# Mutations in a minibinder against the PTS system glucose-specific EIIA component

Our target was the PTS system glucose-specific EIIA component from Pseudoalteromonas.

Target sequence: MRVLKQDFYSVKHAALAIHAPFSGRVISQGDAMNPLVRNRLLGLGVELEISNYQLFAPFSGTLLSVNQGGLEFAFKSKQGLKLLVLVNLDEQSLPMTGFKQHLKVGDLVSAGQLVASFDFRKQHHSVFASILLLEPERLNKVLDKCYYQASRVTAANDILFKLTKRINHD

Starting binder sequence: DPPGFEVEGITVPATPIILAALERFPLDENPDPDDPAVFREIARRAGPIIVRDGGEPDTSIAIAANKDDPSIIDVFIFRRR

Backbone model:
Amino acid sequence: MRVLKQDFYSVKHAALAIHAPFSGRVISQGDAMNPLVRNRLLGLGVELEISNYQLFAPFSGTLLSVNQGGLEFAFKSKQGLKLLVLVNLDEQSLPMTGFKQHLKVGDLVSAGQLVASFDFRKQHHSVFASILLLEPERLNKVLDKCYYQASRVTAANDILFKLTKRINHD
Amino acid sequence: DPPGFEVEGITVPATPIILAALERFPLDENPDPDDPAVFREIARRAGPIIVRDGGEPDTSIAIAANKDDPSIIDVFIFRRR
């Protein structure tokens, strides 16, 4: 599976639409500061330079995990797709405060449902989040291509990824 | 950096999601014999390492457990120039 910028608006019949979990400017995965993200070792996706303080569920499914005091979230869709959200604070960042988790791990979620709140006001620099499709080689059996919105997105409201179904056979 | 390679390092939490993601890559039990010095130098600095194929051509991953804190790992990404 490849993550493609072009043709996002021309994709009319996505097999799965993944809503933006944060608002912000979309940055190519290849420009991520985290080398695990940049080298596609954690999955396929994009970075967001985030501009809001709330995290929203990207699709209907379950909240699979929350780790690192709100820096790592995983979601599982009804179709079994797993999405990783990493809030990237560097060593120069102040400790995160004001984190509030509104749902429990294992809870069912709907696309656009509020999951967590943050207080990034004390951070002096932009906060980034990596939005990654986990286990992309497993997805290649059913899904063909992932298209991403290359402009700014508004959390919950905008679609960040459109995944197309693989044309079966041969 | 060893000759002919770019090396990037990062320390990350050893969470189940991150570990599972890295464990998808095949173990490299027979690293390139023409450049074993790269892995010996990293092992000398970081301690025992696990080497994996990075999924891209000419990319390898060395993973070291932190000796003092089992909740973190050091990951080194090698890319042939």
């Amino acid at each position: 599976m490849r993550v493609l910028k072009q043709d996002f608006y021309s994709v009319k019949h996505a097999a799965l639409a993944i809503h933006a979990p944060f608002s912000g400017r979309v940055i190519s995965q290849g420009d991520a500061m985290n080398p695990l993200v940049r080298n596609r070792l954690l999955g396929l996706g994009v970075e967001l330079e985030i501009s809001n303080y709330q995290l929203f569920a990207p699709f209907s499914g379950t909240l699979l995990s929350v780790n690192q005091g709100g820096l790592e979230f995983a979601f599982k869709s009804k179709q079994g797709l797993k999405l990783l959200v990493l809030v990237n604070l560097d060593e120069q960042s102040l400790p995160m405060t004001g984190f509030k988790q509104h749902l429990k791990v294992g809870d069912l979620v709907s696309a656009g449902q509020l999951v967590a709140s943050f207080d990034f006001r004390k951070q002096h620099h932009s906060v980034f989040a990596s939005i990654l499709l986990l286990e992309p080689e497993r997805l290649n059996k059913v899904l063909d291509k992932c298209y991403y919105q290359a402009s700014r997105v508004t959390a919950a409201n905008d679609i960040l990824f459109k995944l197309t179904k693989r044309i079966n056979h041969d | 950096d060893p000759p002919g390679f770019e090396v990037e390092g990062i320390t990350v939490p050893a969470t189940p999601i991150i570990l599972a993601a890295l464990e998808r890559f095949p173990l490299d039990e027979n690293p390139d014999p023409d450049d074993p010095a790269v892995f010996r130098e990293i092992a000398r600095r970081a301690g025992p390492i696990i080497v994996r194929d990075g999924g891209e051509p000419d990319t390898s991953i060395a993973i070291a457990a932190n000796k003092d804190d089992p909740s973190i790992i050091d990951v080194f990404i090698f890319r042939r120039r």

Every structure and outcome here was predicted by computer, and none came from an assay.

## Round 1: G55P

The sequence containing G55P was predicted to bind more tightly than the start. The binder's Gly55, in a loop, had no lasting target contact, whereas proline rested against target Leu41, as binder Leu22 now did too. The ring probably helped bury that leucine and may have stiffened the loop. This variant became the template, our best design so far.

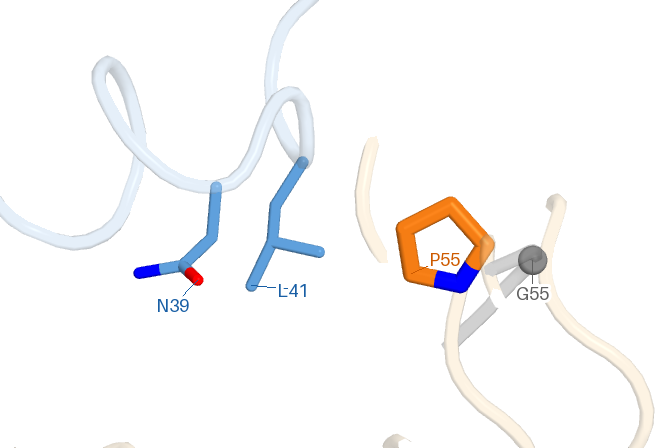
G55P near target Asn39 and Leu41, with the old residue gray, the new one orange and target residues blue. These views use one predicted model apiece and draw its polar contacts as dashes; the discussion ignores those that don't recur across predictions.

## Round 2: I10T and A21N

With I10T and A21N, binding was expected to decrease, so the template stayed. On the binder's first strand, Ile10 had covered target Pro35 and Leu36; threonine reached only Pro35. In its first helix, Asn21 met target Leu42 as alanine had. Both mutations put polar groups against nonpolar surface, and either could have been responsible.

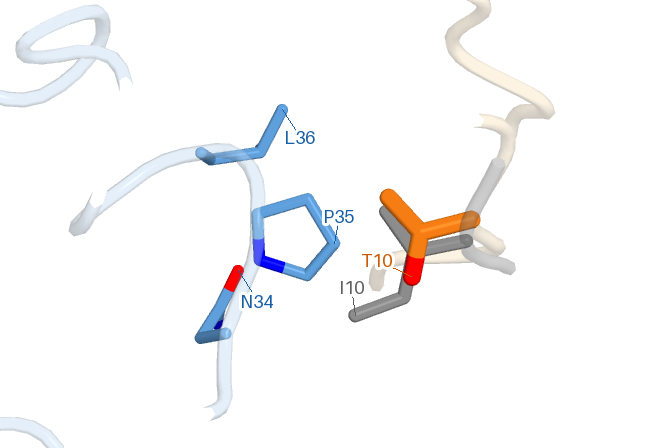
I10T beside target Asn34, Pro35 and Leu36.

## Round 3: F25R

In predicted binding, F25R was a step backward. The binder's loop residue Phe25 had leaned on target Leu41, but arginine found no steady partner. The binder shifted, and its Arg24 lost a hydrogen bond to that leucine's backbone. A charged side chain apparently replaced the hydrophobic ring poorly.

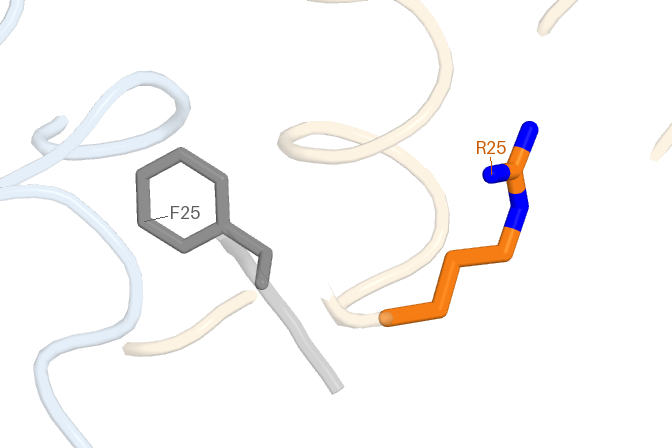
F25R, with the old binder laid onto the new pose.

## Round 4: V12A

The sequence containing V12A was modelled to bind about as tightly as the template, which stayed. Val12, on the binder's first strand, had nestled against target Leu36, while alanine only grazed it. That contact seemed to contribute little.

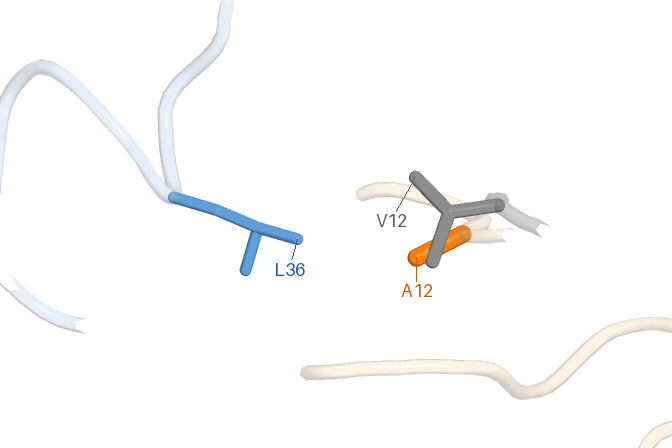
V12A beside target Leu36.

## Round 5: R24I

With R24I, expected binding fell sharply. From the binder's first helix, Arg24 had reached three target residues, hydrogen-bonding to the Leu41 backbone, lying against Glu135 and forming a salt bridge with Glu137. Isoleucine did none of this. The disturbance also spread: binder Phe25 left target Leu41, and binder Ile17 traded target Leu134 for Ser65 and Asn67.

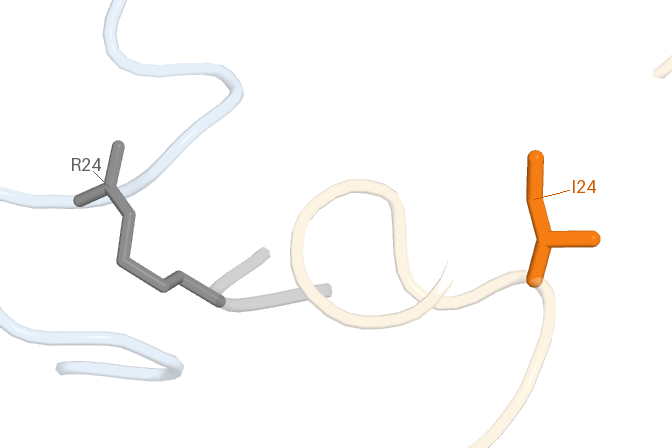
R24I, with the old binder superimposed on the new pose.

## Round 6: R24M

In computed binding, R24M was a large step backward. Methionine is long and flexible like arginine, but uncharged, and it kept none of those contacts. The binder moved, and its Phe25 and Ile17 changed contacts just as with isoleucine. The cost may have reflected this wider rearrangement as well as the missing arginine.

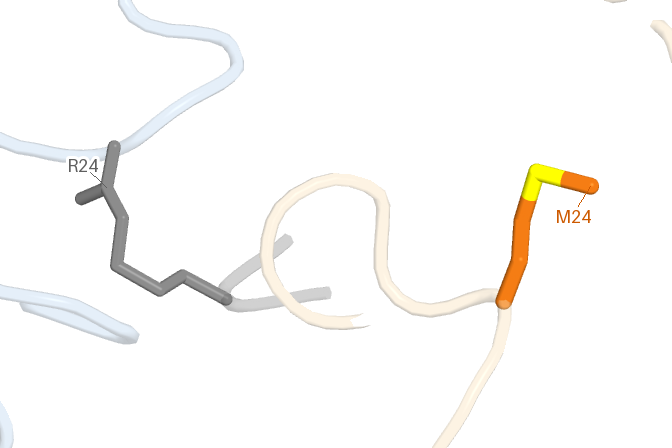
R24M, with the old binder overlaid on the new pose.

## Round 7: I17P and I18A

The sequence containing I17P and I18A was predicted to bind far more loosely. In the binder's first helix, Ile17 had sat against target Ala74, Leu84 and Leu134, and Ile18 against target Leu42. The variant could not be placed reliably. Proline can distort a helix and alanine offers less hydrophobic surface, but these effects were not separated.

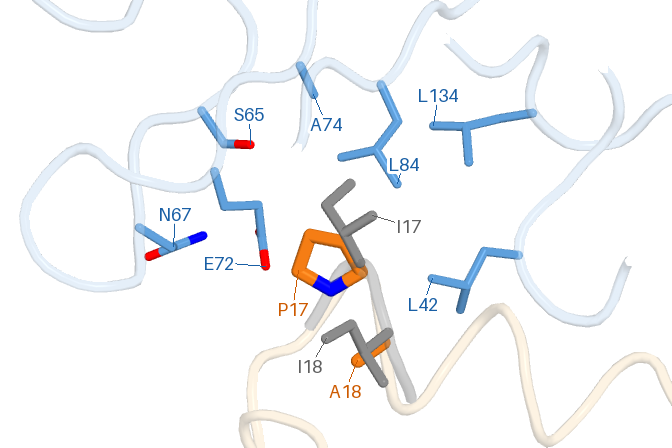
I17P and I18A laid onto the earlier pose, near target residues including Leu42, Ala74, Leu84 and Leu134.

## Round 8: E8R and I18V

With E8R and I18V, binding was expected to drop steeply. Glu8, on the binder's first strand, had touched target Pro35, paired with target Arg38 and hydrogen-bonded to target Asn39. Arginine lost all this, plausibly through charge repulsion, and binder Arg79 also released that asparagine. Meanwhile, binder Val18 only skimmed target Leu42 and Glu72, so both mutations may have contributed.

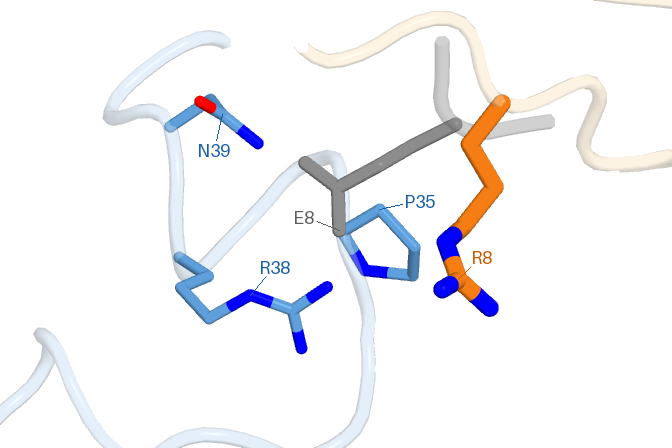
E8R near target Pro35, Arg38 and Asn39.

## Round 9: R79S

In predicted binding, R79S was neither a gain nor a loss, and it was not kept. Serine, on the binder's fourth strand, gave up arginine's hydrogen bond to target Asn39. That bond was apparently dispensable, perhaps because water could replace it.

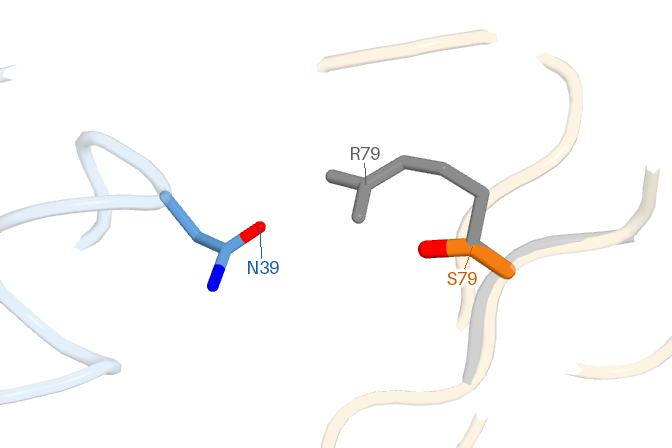
R79S near target Asn39.

## Round 10: F78V

The sequence containing F78V was computed to bind more tightly and became the template. Neither phenylalanine nor valine steadily touched the target from this position on the binder's fourth strand, so the contacts gave us no explanation.

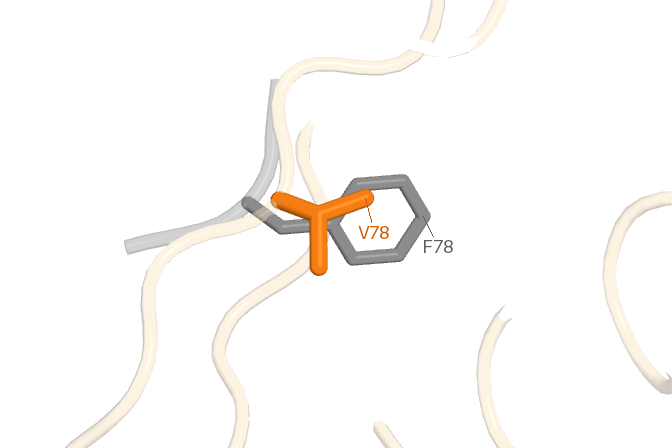
A close view of F78V.

## Round 11: P36R

With P36R, binding was expected to stay level, and the template was unchanged. This position, in the binder's second helix, made no persistent target contact with either side chain.

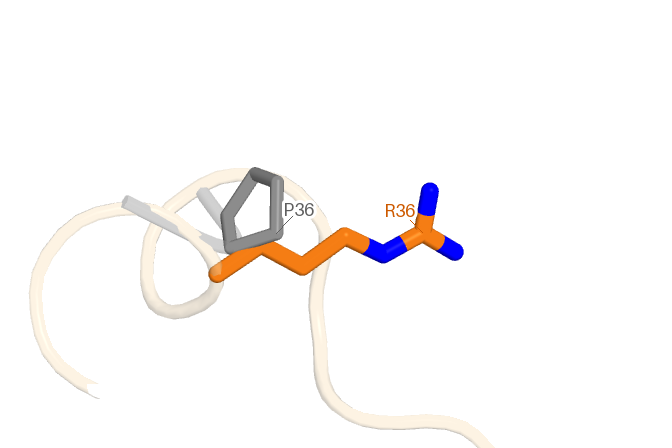
A close view of P36R.

## Round 12: R24M and V75M

In modelled binding, R24M with V75M was a major setback, and no dependable pose emerged. Binder Arg24 and its polar interactions were gone, while fourth-strand Val75, which had met target Leu36, became bulkier. R24M alone had already been costly, so we learned little about V75M.

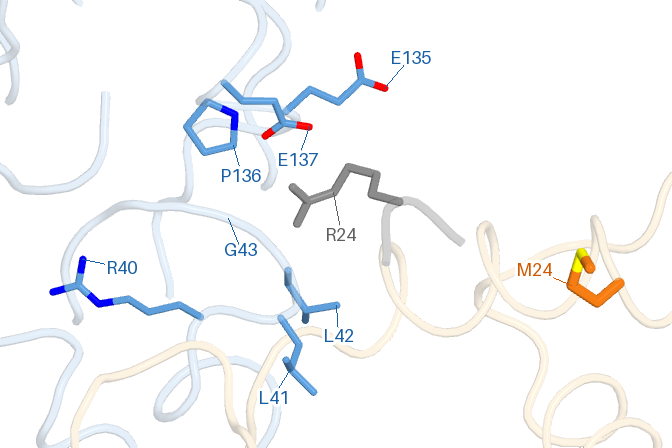
R24M laid onto the earlier pose, near target residues including Leu41, Glu135 and Glu137.

## Round 13: I77R

The sequence containing I77R was predicted to bind much more loosely. Ile77, on the binder's fourth strand, had fitted against target Pro35, Asn39 and Leu41. With arginine, the binder's placement became uncertain, probably because this largely nonpolar patch could not accommodate a long, charged side chain.

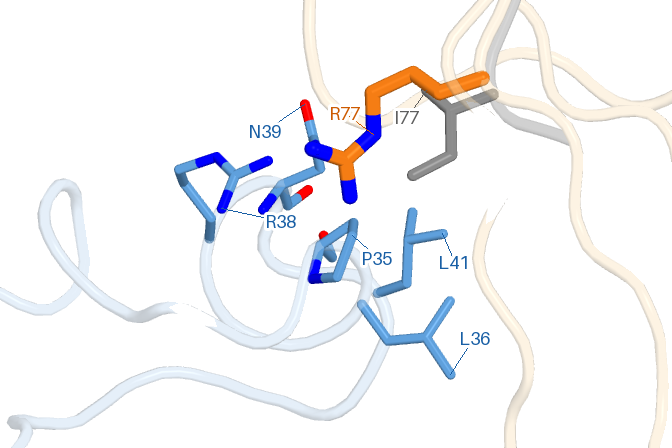
I77R laid onto the earlier pose, near target Pro35, Leu36, Arg38, Asn39 and Leu41.

## Round 14: F25N

With F25N, expected binding decreased greatly. Asparagine lost the binder loop's contact with target Leu41, and binder Arg24 again lost its backbone hydrogen bond there. A neutral polar group, it seemed, could not stand in for the ring either.

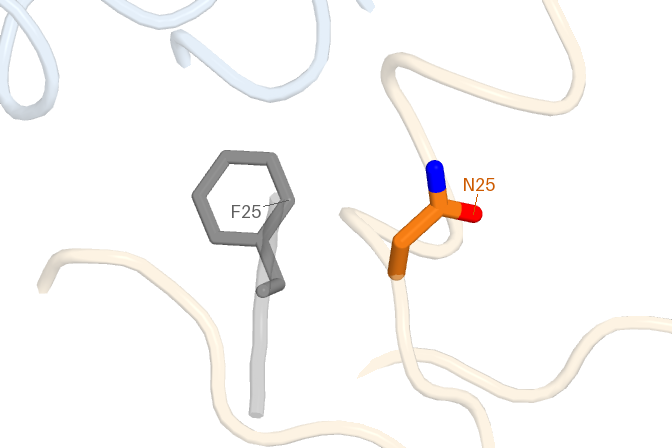
F25N, with the old binder laid onto the new pose.

## Round 15: P36R and T59L

In predicted binding, P36R with T59L was an improvement, and both entered the template. On the binder's third strand, Leu59 reached target Asn39, where threonine had made no regular contact. Binder Glu56 gained a salt bridge with target Arg40, although binder Leu22 left target Leu41. Binder Arg36 still had no target partner and had been neutral alone, which pointed to T59L as the likely cause.

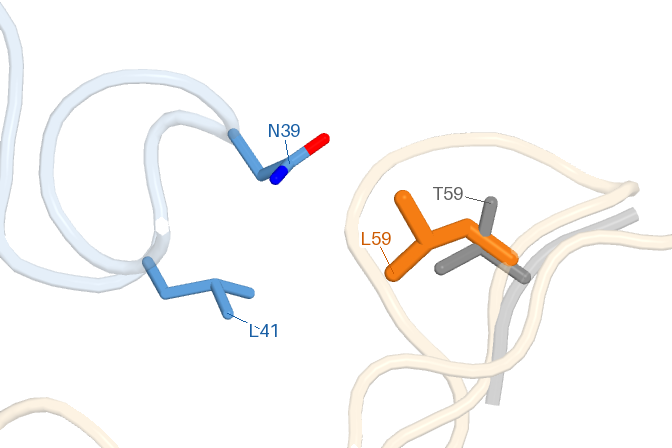
T59L near target Asn39 and Leu41.

## Round 16: L22K and I77F

The sequence containing L22K and I77F was modelled to bind far more loosely. Binder Lys22, like leucine, merely brushed target Leu41. Binder Phe77 kept target Pro35 and Leu41 and added Leu36 and Asn39, but binder Ile17 and Ile18 lost target Ala74 and Leu42, respectively, while finding other partners. The larger ring may have crowded the interface, or lysine may have unsettled the first helix.

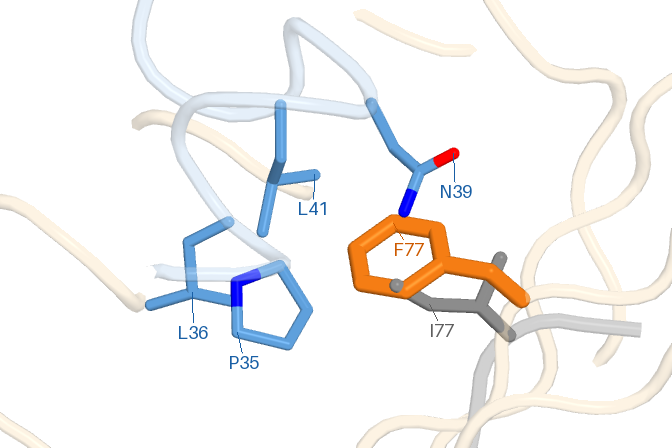
I77F among target Pro35, Leu36, Asn39 and Leu41.

## Round 17: F25D

With F25D, binding was expected to decrease. Aspartate lost the ring's hold on target Leu41, binder Pro55 switched from that leucine to target Arg40, and binder Arg24 came off target Glu135. Again, this loop position seemed to need hydrophobic surface.

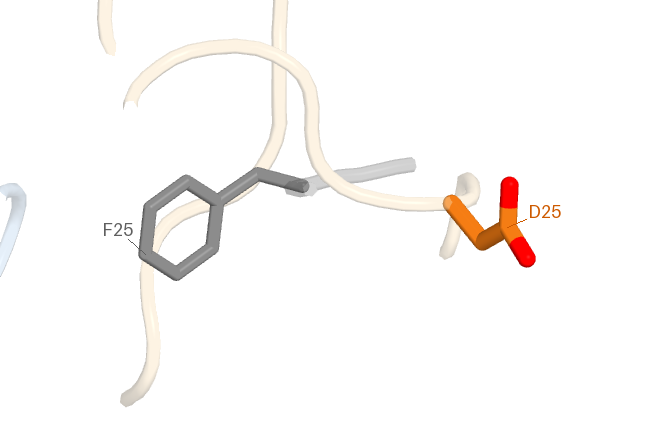
F25D, with the old binder superimposed on the new pose.

## Round 18: R24S

In computed binding, R24S was neither a gain nor a loss, and the template stayed. Serine lost all of arginine's contacts, and binder Pro55 moved from target Leu41 to Arg40. So why had isoleucine and methionine cost so much? Unlike them, serine preserved the packing of binder Ile17 and Phe25, which may have mattered more than the salt bridge. The template had also changed since those rounds, however.

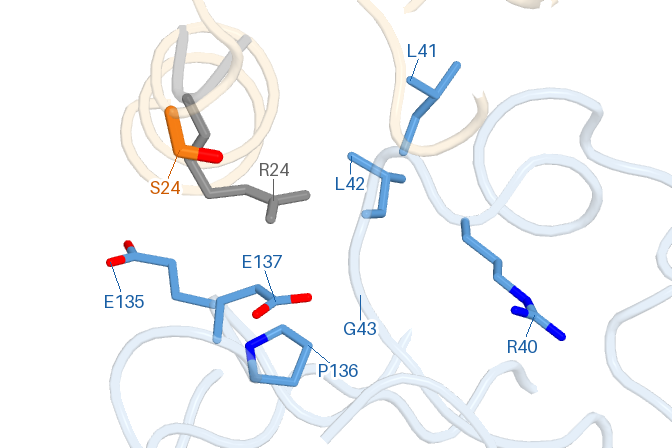
R24S near target residues including Leu41, Glu135 and Glu137.

## G55P, F78V, P36R and T59L together

The best design came from round 15. It carried these four mutations, had a confidently modelled interface and was predicted to bind far better than the start.

Final sequence: DPPGFEVEGITVPATPIILAALERFPLDENPDPDDRAVFREIARRAGPIIVRDGPEPDLSIAIAANKDDPSIIDVFIVRRR

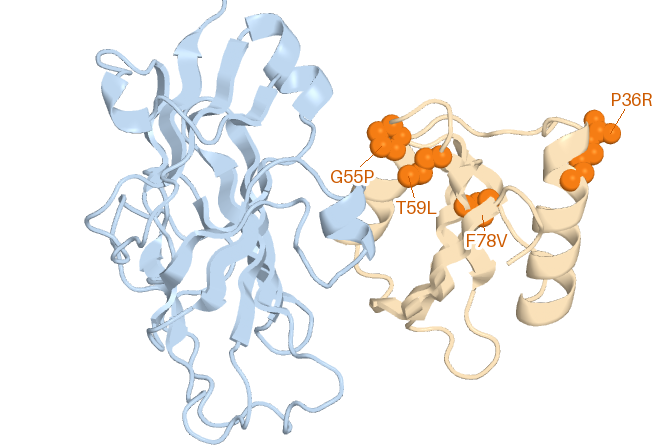
The final complex, with the target pale blue, the binder pale orange and side chains that differ from the start as orange spheres.

So what did this target want? The predictions favored hydrophobic side chains: binder Phe25, Pro55, Ile61 and Ile77 around target Leu41, binder Ile10 over target Pro35 and Leu36, and binder Ile17 and Ile18 against target Ala74, Leu84, Leu134 and Leu42. They also favored binder Leu59 beside target Asn39 and, without an evident reason, binder Val78. Acidic binder Glu8 and Glu56 complemented target Arg38 and Arg40. Among these binder positions, 8, 10, 17 and 18 were changed only in pairs, and 56 and 61 never, so their roles were less certain.

The predictions argued against polar or charged residues at binder position 25, arginine at 77, and isoleucine or methionine at 24, where arginine or, in the final template, serine served. Shorter side chains at 12 and 79 were tolerated, a reminder that not every contact mattered equally.